# Designing a minibinder for a JAB domain-containing protein

The target is a JAB domain-containing protein from Pseudomonadota.

Target sequence: MNRTTIYREPETAKAPEIEIHYKTAVRPAQRPQIQNAPDVYNIMTENGEMSRNMEYKELFYALYLNQANKLLALHKIGEGTTTAAPVDVKFIMQGAIMTNAAALIVCHNHPSGSTSPSRNDKLLTEKIRQAAELFDIRLTDSVIITADNYFSFVEEGII

Starting minibinder: SYSPEALRLMDIIGNLAKRMLAKFNPEMRAKVEPELAAMVKEHMDRVKAAKDGEEQERVLMELIAKMVNLFYDSLIKQIAEEKARS

Predicted complex (target, then binder):
């Protein structure tokens, strides 16, 4: 029974129903607010596994947000090869449900340093958007990051 | 008898089922709807037999995952069939 515990806000300090388990331990009052793609970049470059692998291999993460765009959980979905990593959308949606998310952002890196989305990146983003819509959850952005830069689907008008 | 979280998950499942079926053409819906109904019944029987809320929630999350799989498997088939007709 080794499930990743996903944070829910406790109603009191004495009645913990579900405890947050970020990859970094963050208290509810200190949840980062994500307003834009640079915020995503900063959070992901502070993530040790992403930092260590930024130029080595693809990692794919989901970021679950409440209605106020505060980060509820950071969820590693997969890691890939030089082609698009297989991403299991059901795991993304399970994490969103477990966190009671109102919105989600997805983020992956390109080890090559190119921020240009591939055709597969675009198709996967649309697949995730459609799945989130079934659950009445917004996909607010898809962000590609590199050591030096980022590409935001929202900033570039793709979604 | 159901935990508050289980009730929330049941509501999500009901809305998910409706939204899934709305995405399919009539031919695909005719195939998916009975399979979805059987899947929901099987899991709801397990929820009714569950000993506590944690087990209820685990079974309901399993159902949601299976519904998402059914959706994408069926959507892929629908797209392929529509492509073959054009």
């Amino acid at each position: 029974m080794n499930r990743t515990t996903i944070y829910r806000e406790p109603e009191t300090a004495k009645a913990p129903e579900i405890e947050i388990h970020y990859k970094t331990a963050v208290r509810p009052a200190q949840r980062p607010q994500i307003q834009n793609a640079p915020d995503v970049y900063n959070i992901m470059t502070e993530n040790g596994e992403m930092s260590r692998n930024m130029e080595y291999k693809e990692l794919f993460y989901a970021l679950y947000l409440n209605q106020a765009n505060k980060l509820l959980a950071l969820h590693k979905i997969g890691e890939g090869t030089t082609t698009a990593a297989p991403v299991d959308v059901k795991f993304i949606m399970q994490g969103a449900i477990m966190t009671n998310a109102a919105a989600l952002i997805v983020c992956h890196n390109h080890p090559s340093g190119s921020t240009s989305p591939s055709r597969n990146d675009k198709l996967l983003t649309e697949k995730i958007r459609q799945a989130a819509e079934l659950f009445d959850i917004r996909l607010t952005d898809s962000v590609i990051i590199t050591a030096d830069n980022y590409f935001s689907f929202v900033e570039e008008g793709i979604i | 008898s159901y935990s508050p979280e289980a009730l929330r998950l049941m509501d999500i499942i009901g809305n998910l089922a409706k939204r899934m079926l709305a995405k399919f053409n009539p031919e695909m819906r005719a195939k998916v709807e009975p399979e979805l109904a059987a899947m929901v019944k099987e899991h709801m029987d397990r929820v009714k037999a569950a000993k506590d809320g944690e087990e209820q929630e685990r079974v309901l999350m399993e159902l949601i995952a299976k519904m998402v799989n059914l959706f994408y498997d069926s959507l892929i088939k629908q797209i392929a069939e529509e492509k073959a007709r054009s």

All structures and binding effects described here are predicted by computation, and none has been measured in a laboratory.

## The contact faces of helices 1 and 3

The first trial makes the edit R19K in the binder's helix 1, and the variant scores above the starting design. The arginine donates a hydrogen bond to the backbone of target E133 and rests against target L134 and D136. Lysine preserves the hydrogen bond and the L134 contact, and it forms a salt bridge with D136. Both side chains are positive, so the gain probably comes from geometry: the shorter lysine seems to place its charge better beside the aspartate. R19K is carried forward.

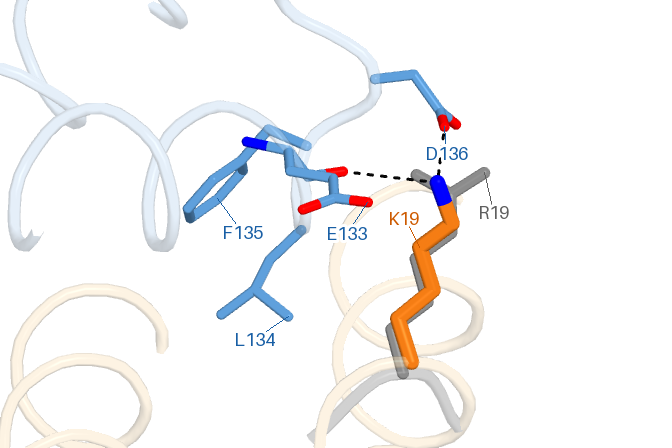
R19K beside target E133, L134, F135 and D136, with the old side chain in gray, the new one in orange and the target's residues in blue. The close-ups each come from a single predicted structure, whose polar contacts are dashed; a bond that most other predictions lack is treated as absent in the text.

With M61F, in helix 3, predicted affinity is lower than for the best design so far. Binder M61 lies against target Q94, I97 and M98, and its backbone makes a hydrogen bond to Q94. Phenylalanine touches the same residues but loses that bond, while binder R8 picks up some packing with target N100. A flexible methionine can mold itself to a surface, whereas a rigid ring may hold the helix slightly out of place. M61 stays.

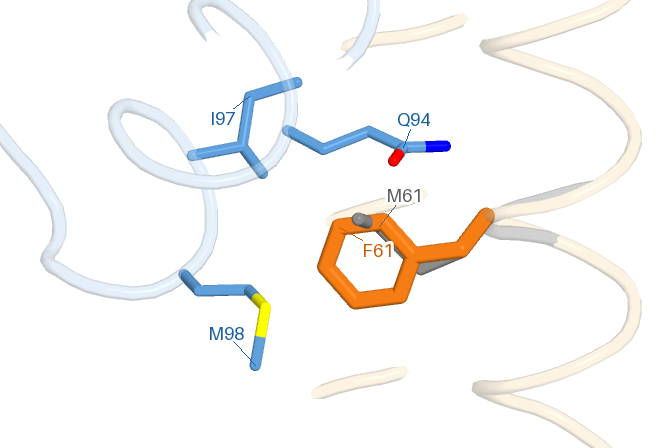
M61F with target Q94, I97 and M98, the old binder laid onto the new pose.

K23Y, in helix 1, scores about level with the best design so far. The lysine forms a salt bridge with target E133 and leans on L134. Tyrosine gives up both and instead makes a hydrogen bond to target Q130. The new polar contact plausibly offsets what is lost, but the exchange brings no advantage, and K23 is retained.

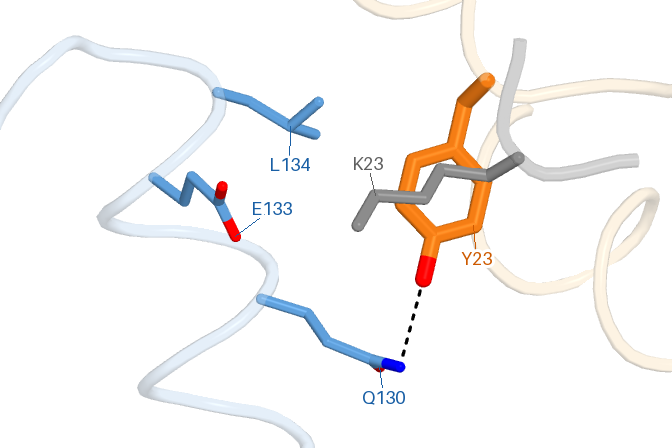
K23Y with target Q130, E133 and L134.

The next trial, R8Q in helix 1, scores far below the best design so far. Binder R8 makes hydrogen bonds to the backbone of target I97 and to target N100. With glutamine, the binder can no longer be placed on the target with confidence, so there are no new contacts to read. Glutamine can also donate hydrogen bonds, but it is shorter and uncharged, which suggests that this site needs the reach or charge of arginine. The edit is dropped.

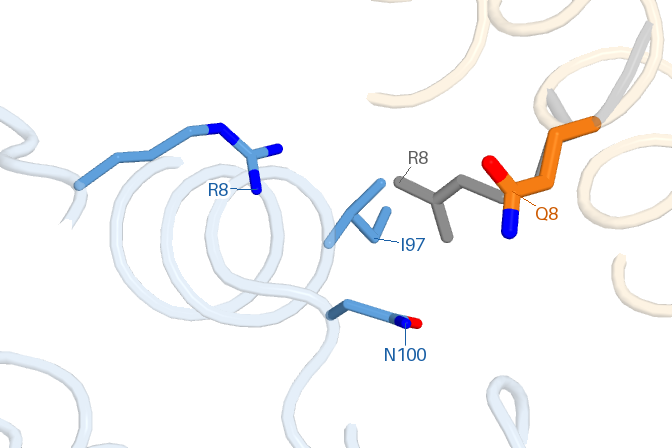
R8Q, laid onto the earlier design's pose, with the target's own R8, I97 and N100.

Predicted affinity is far lower for I64Q, in helix 3. The isoleucine nestles against target I97 and F135, both hydrophobic, and the glutamine variant has no reliable bound arrangement. A likely reason is that burying an amide here would strip it of water without offering hydrogen-bond partners in return. I64 remains.

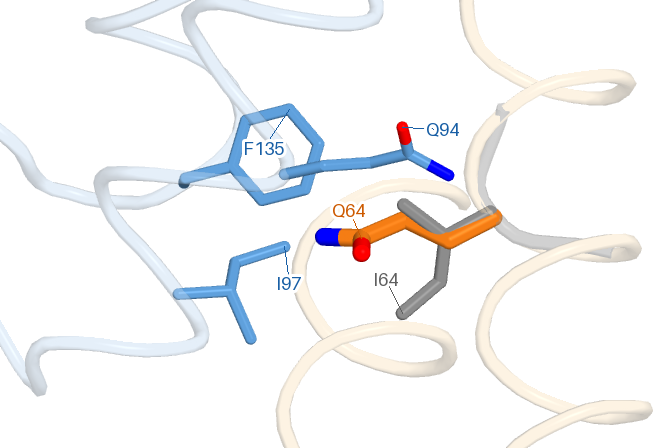
I64Q, laid onto the earlier design's pose, with target Q94, I97 and F135.

## Helices 2 and 3 around position 66 and position 26

One trial combines P26K in helix 2 with K66N in helix 3, and the pair scores above the best design so far. Neither position touches the target consistently, before or after, so the contacts do not explain the gain. An effect on the binder's own fold is possible, and neither edit is tried alone to show which matters. Both are carried forward.

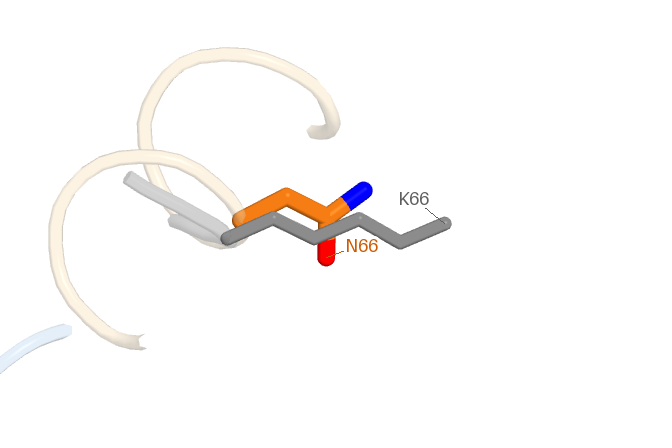
K66N, with no target residue close enough to be drawn.

## Helix 3 near target K90

For N69D, predicted affinity is far higher than for the best design so far. The asparagine only grazes target K90. Aspartate, nearly the same size but negatively charged, packs against that lysine and forms a salt bridge with it. There are possible costs: D69 sits close to the like-charged target D88, and binder M20 loses its contact with target L134. The firmer engagement of K90 appears to outweigh them, and N69D joins the design.

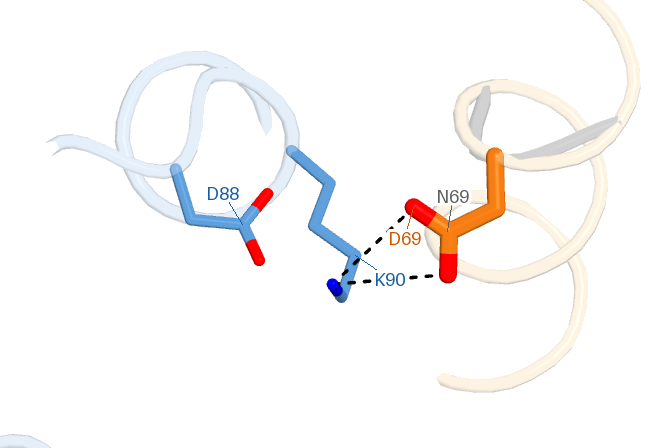
N69D with target D88 and K90, the old binder laid onto the new pose.

At the same position, D69Q leaves predicted affinity about unchanged. Glutamine still packs against target K90, but it has neither the salt bridge nor the like-charge encounter with D88. The binder also shifts on the target. Its R8 bonds to the backbone of target M98 in place of I97, its L16 trades target L134 for I97, its K19 gains a hydrogen bond to the backbone of target F135, and its I12 loses contact with F135.

This result refines the lesson of the previous trial, because a negative charge is evidently not required. What aspartate and glutamine share, and asparagine lacks, is solid contact with K90. That may be what counts, although the shift makes the comparison less clean. D69 is kept.

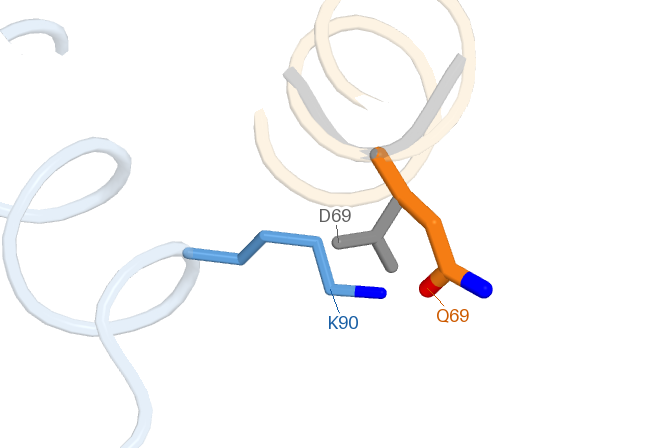
D69Q with target K90, the old binder laid onto the new pose.

## Helix 2 and the margins of the interface

P34K, in helix 2, scores about the same as the best design so far. Neither residue makes a lasting contact with the target. Lysine generally suits a helix better than proline does, but no benefit shows here, and the edit is not adopted.

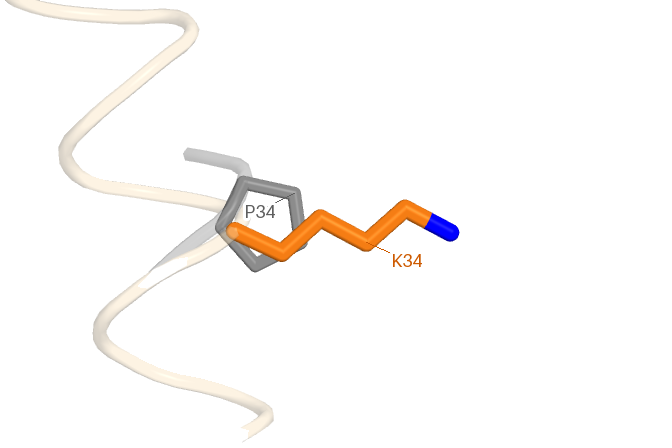
P34K, with no target residue near enough to show.

Reversing a charge in the same helix with K31E makes little difference to predicted affinity. The position stays out of steady contact with the target in both versions, so its charge probably has no partner to attract or repel. K31 stays.

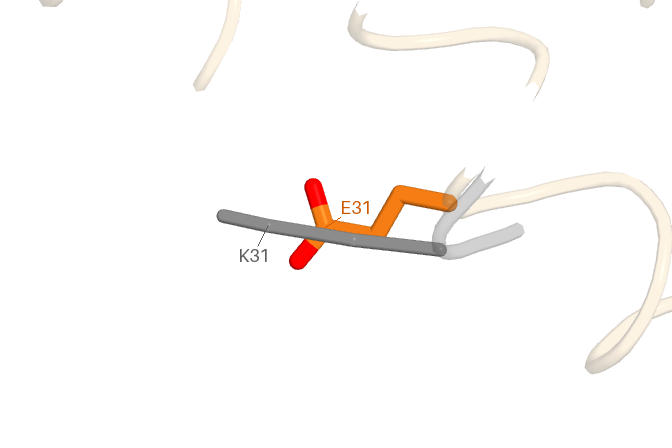
K31E, with no target residue within drawing range.

A38K, also in helix 2, comes out roughly even with the best design so far. The longer, positive side chain finds no regular partner on the target, just as the alanine finds none. The design keeps A38.

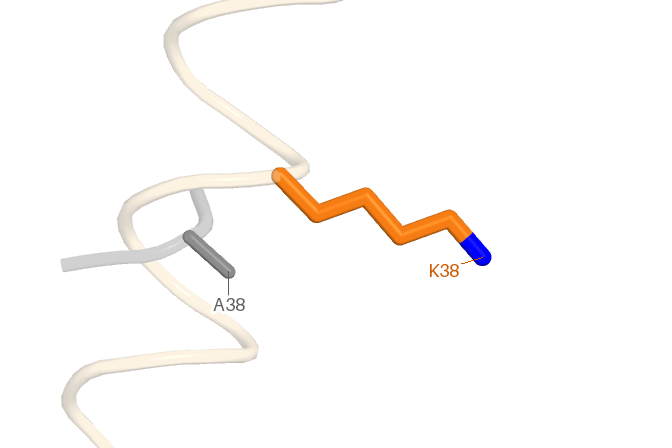
A38K, with no target residue close by.

Predicted affinity is essentially unchanged by K48E, another charge reversal in helix 2. Neither lysine nor glutamate engages the target steadily, which fits the result at position 31. The edit is set aside.

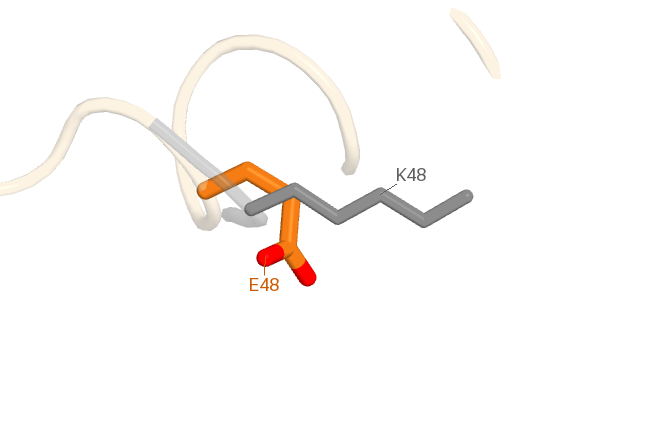
K48E, with no target residue close enough to appear.

Together, K23F in helix 1 and R46N in helix 2 score below the best design so far. Phenylalanine loses the lysine's salt bridge to target E133 and its packing on L134, and makes no stable contact of its own. It also lacks the hydroxyl with which tyrosine could bond to target Q130, so an uncompensated loss at position 23 is a plausible cause. Position 46 has no steady target contact either way, but R46N is not tried separately and may contribute. Neither edit is kept.

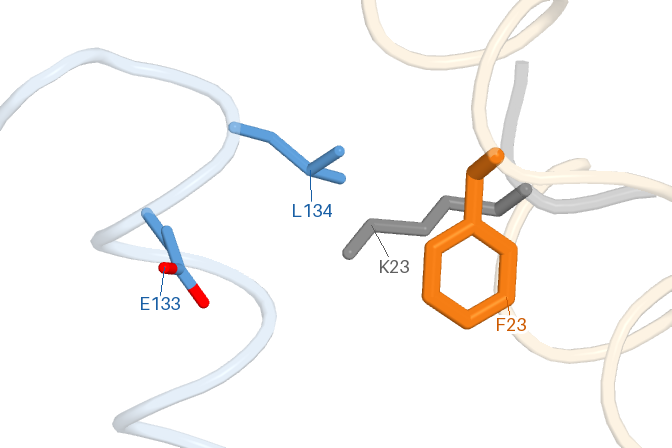
K23F with target E133 and L134.

R58K, in helix 3, scores on a par with the best design so far. It is the same substitution as R19K, but here neither side chain holds a contact with the target, so there is presumably no charge pairing to refine. R58 is retained.

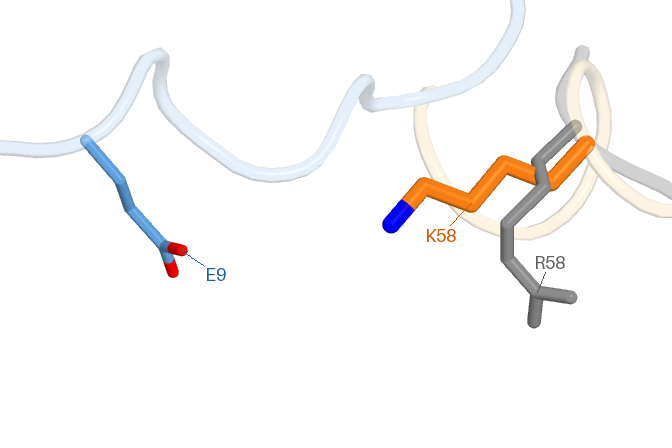
R58K with target E9.

Pairing A37E with V40I in helix 2 leaves predicted affinity about where it is. The edits add a negative charge and a little hydrophobic bulk, but neither position meets the target consistently before or after. Both are left out.

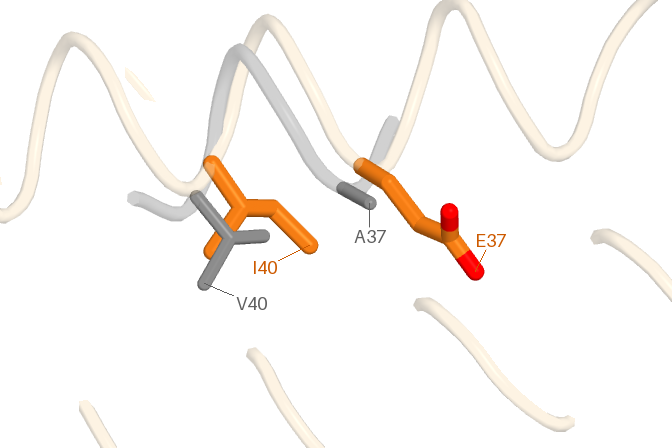
A37E and V40I, with no target residue near enough to be drawn.

## The complete interface

The best design overall carries R19K, P26K, K66N and N69D. It scores far above the starting design, and its interface is predicted with confidence.

Final minibinder: SYSPEALRLMDIIGNLAKKMLAKFNKEMRAKVEPELAAMVKEHMDRVKAAKDGEEQERVLMELIANMVDLFYDSLIKQIAEEKARS

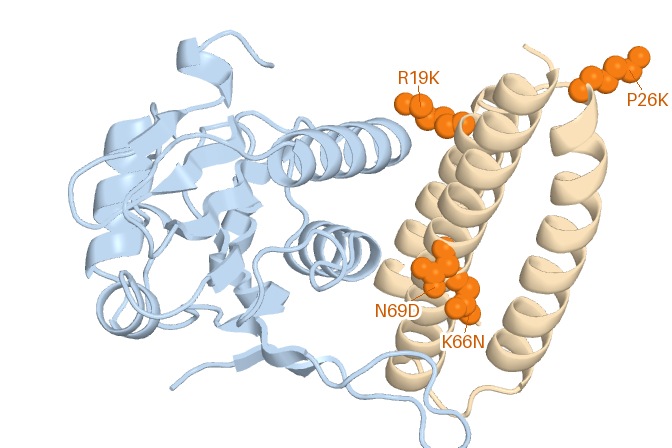
The whole final complex, with the target in pale blue, the binder in pale orange and the side chains that differ from the start as orange spheres.

## What this target wants from a binder

The predictions favor a hydrophobic center, presented by helices 1 and 3, that covers target I97, M98, L134 and F135. Binder I64 needs to be nonpolar, judging by its glutamine variant, and flexible methionine is preferred to phenylalanine at position 61. Binder I12, L16, V68 and F71 complete this surface. Beside it, A65 rests on target K90, and Y72 packs against target V89, K127 and A131 while bonding to the backbone of the latter two. These supporting positions are never edited, so their roles are inferred from the modelled structure alone.

Around that center, the predictions favor well-placed polar side chains. Arginine at binder position 8 reaches the backbone of target I97 and also N100, and lysine at 19 pairs with target D136. Position 23 accepts a lysine that pairs with target E133 or a tyrosine that bonds to Q130. Position 69 does best with a side chain that sits firmly against target K90, either aspartate or glutamine.

The edits to avoid most are glutamine in place of R8 or I64. Phenylalanine at 61 and a return to asparagine at 69 are also disfavored, as, less certainly, is phenylalanine at 23. Edits away from the contact face mostly leave predicted affinity unchanged, with the unexplained gain from P26K and K66N together as the exception.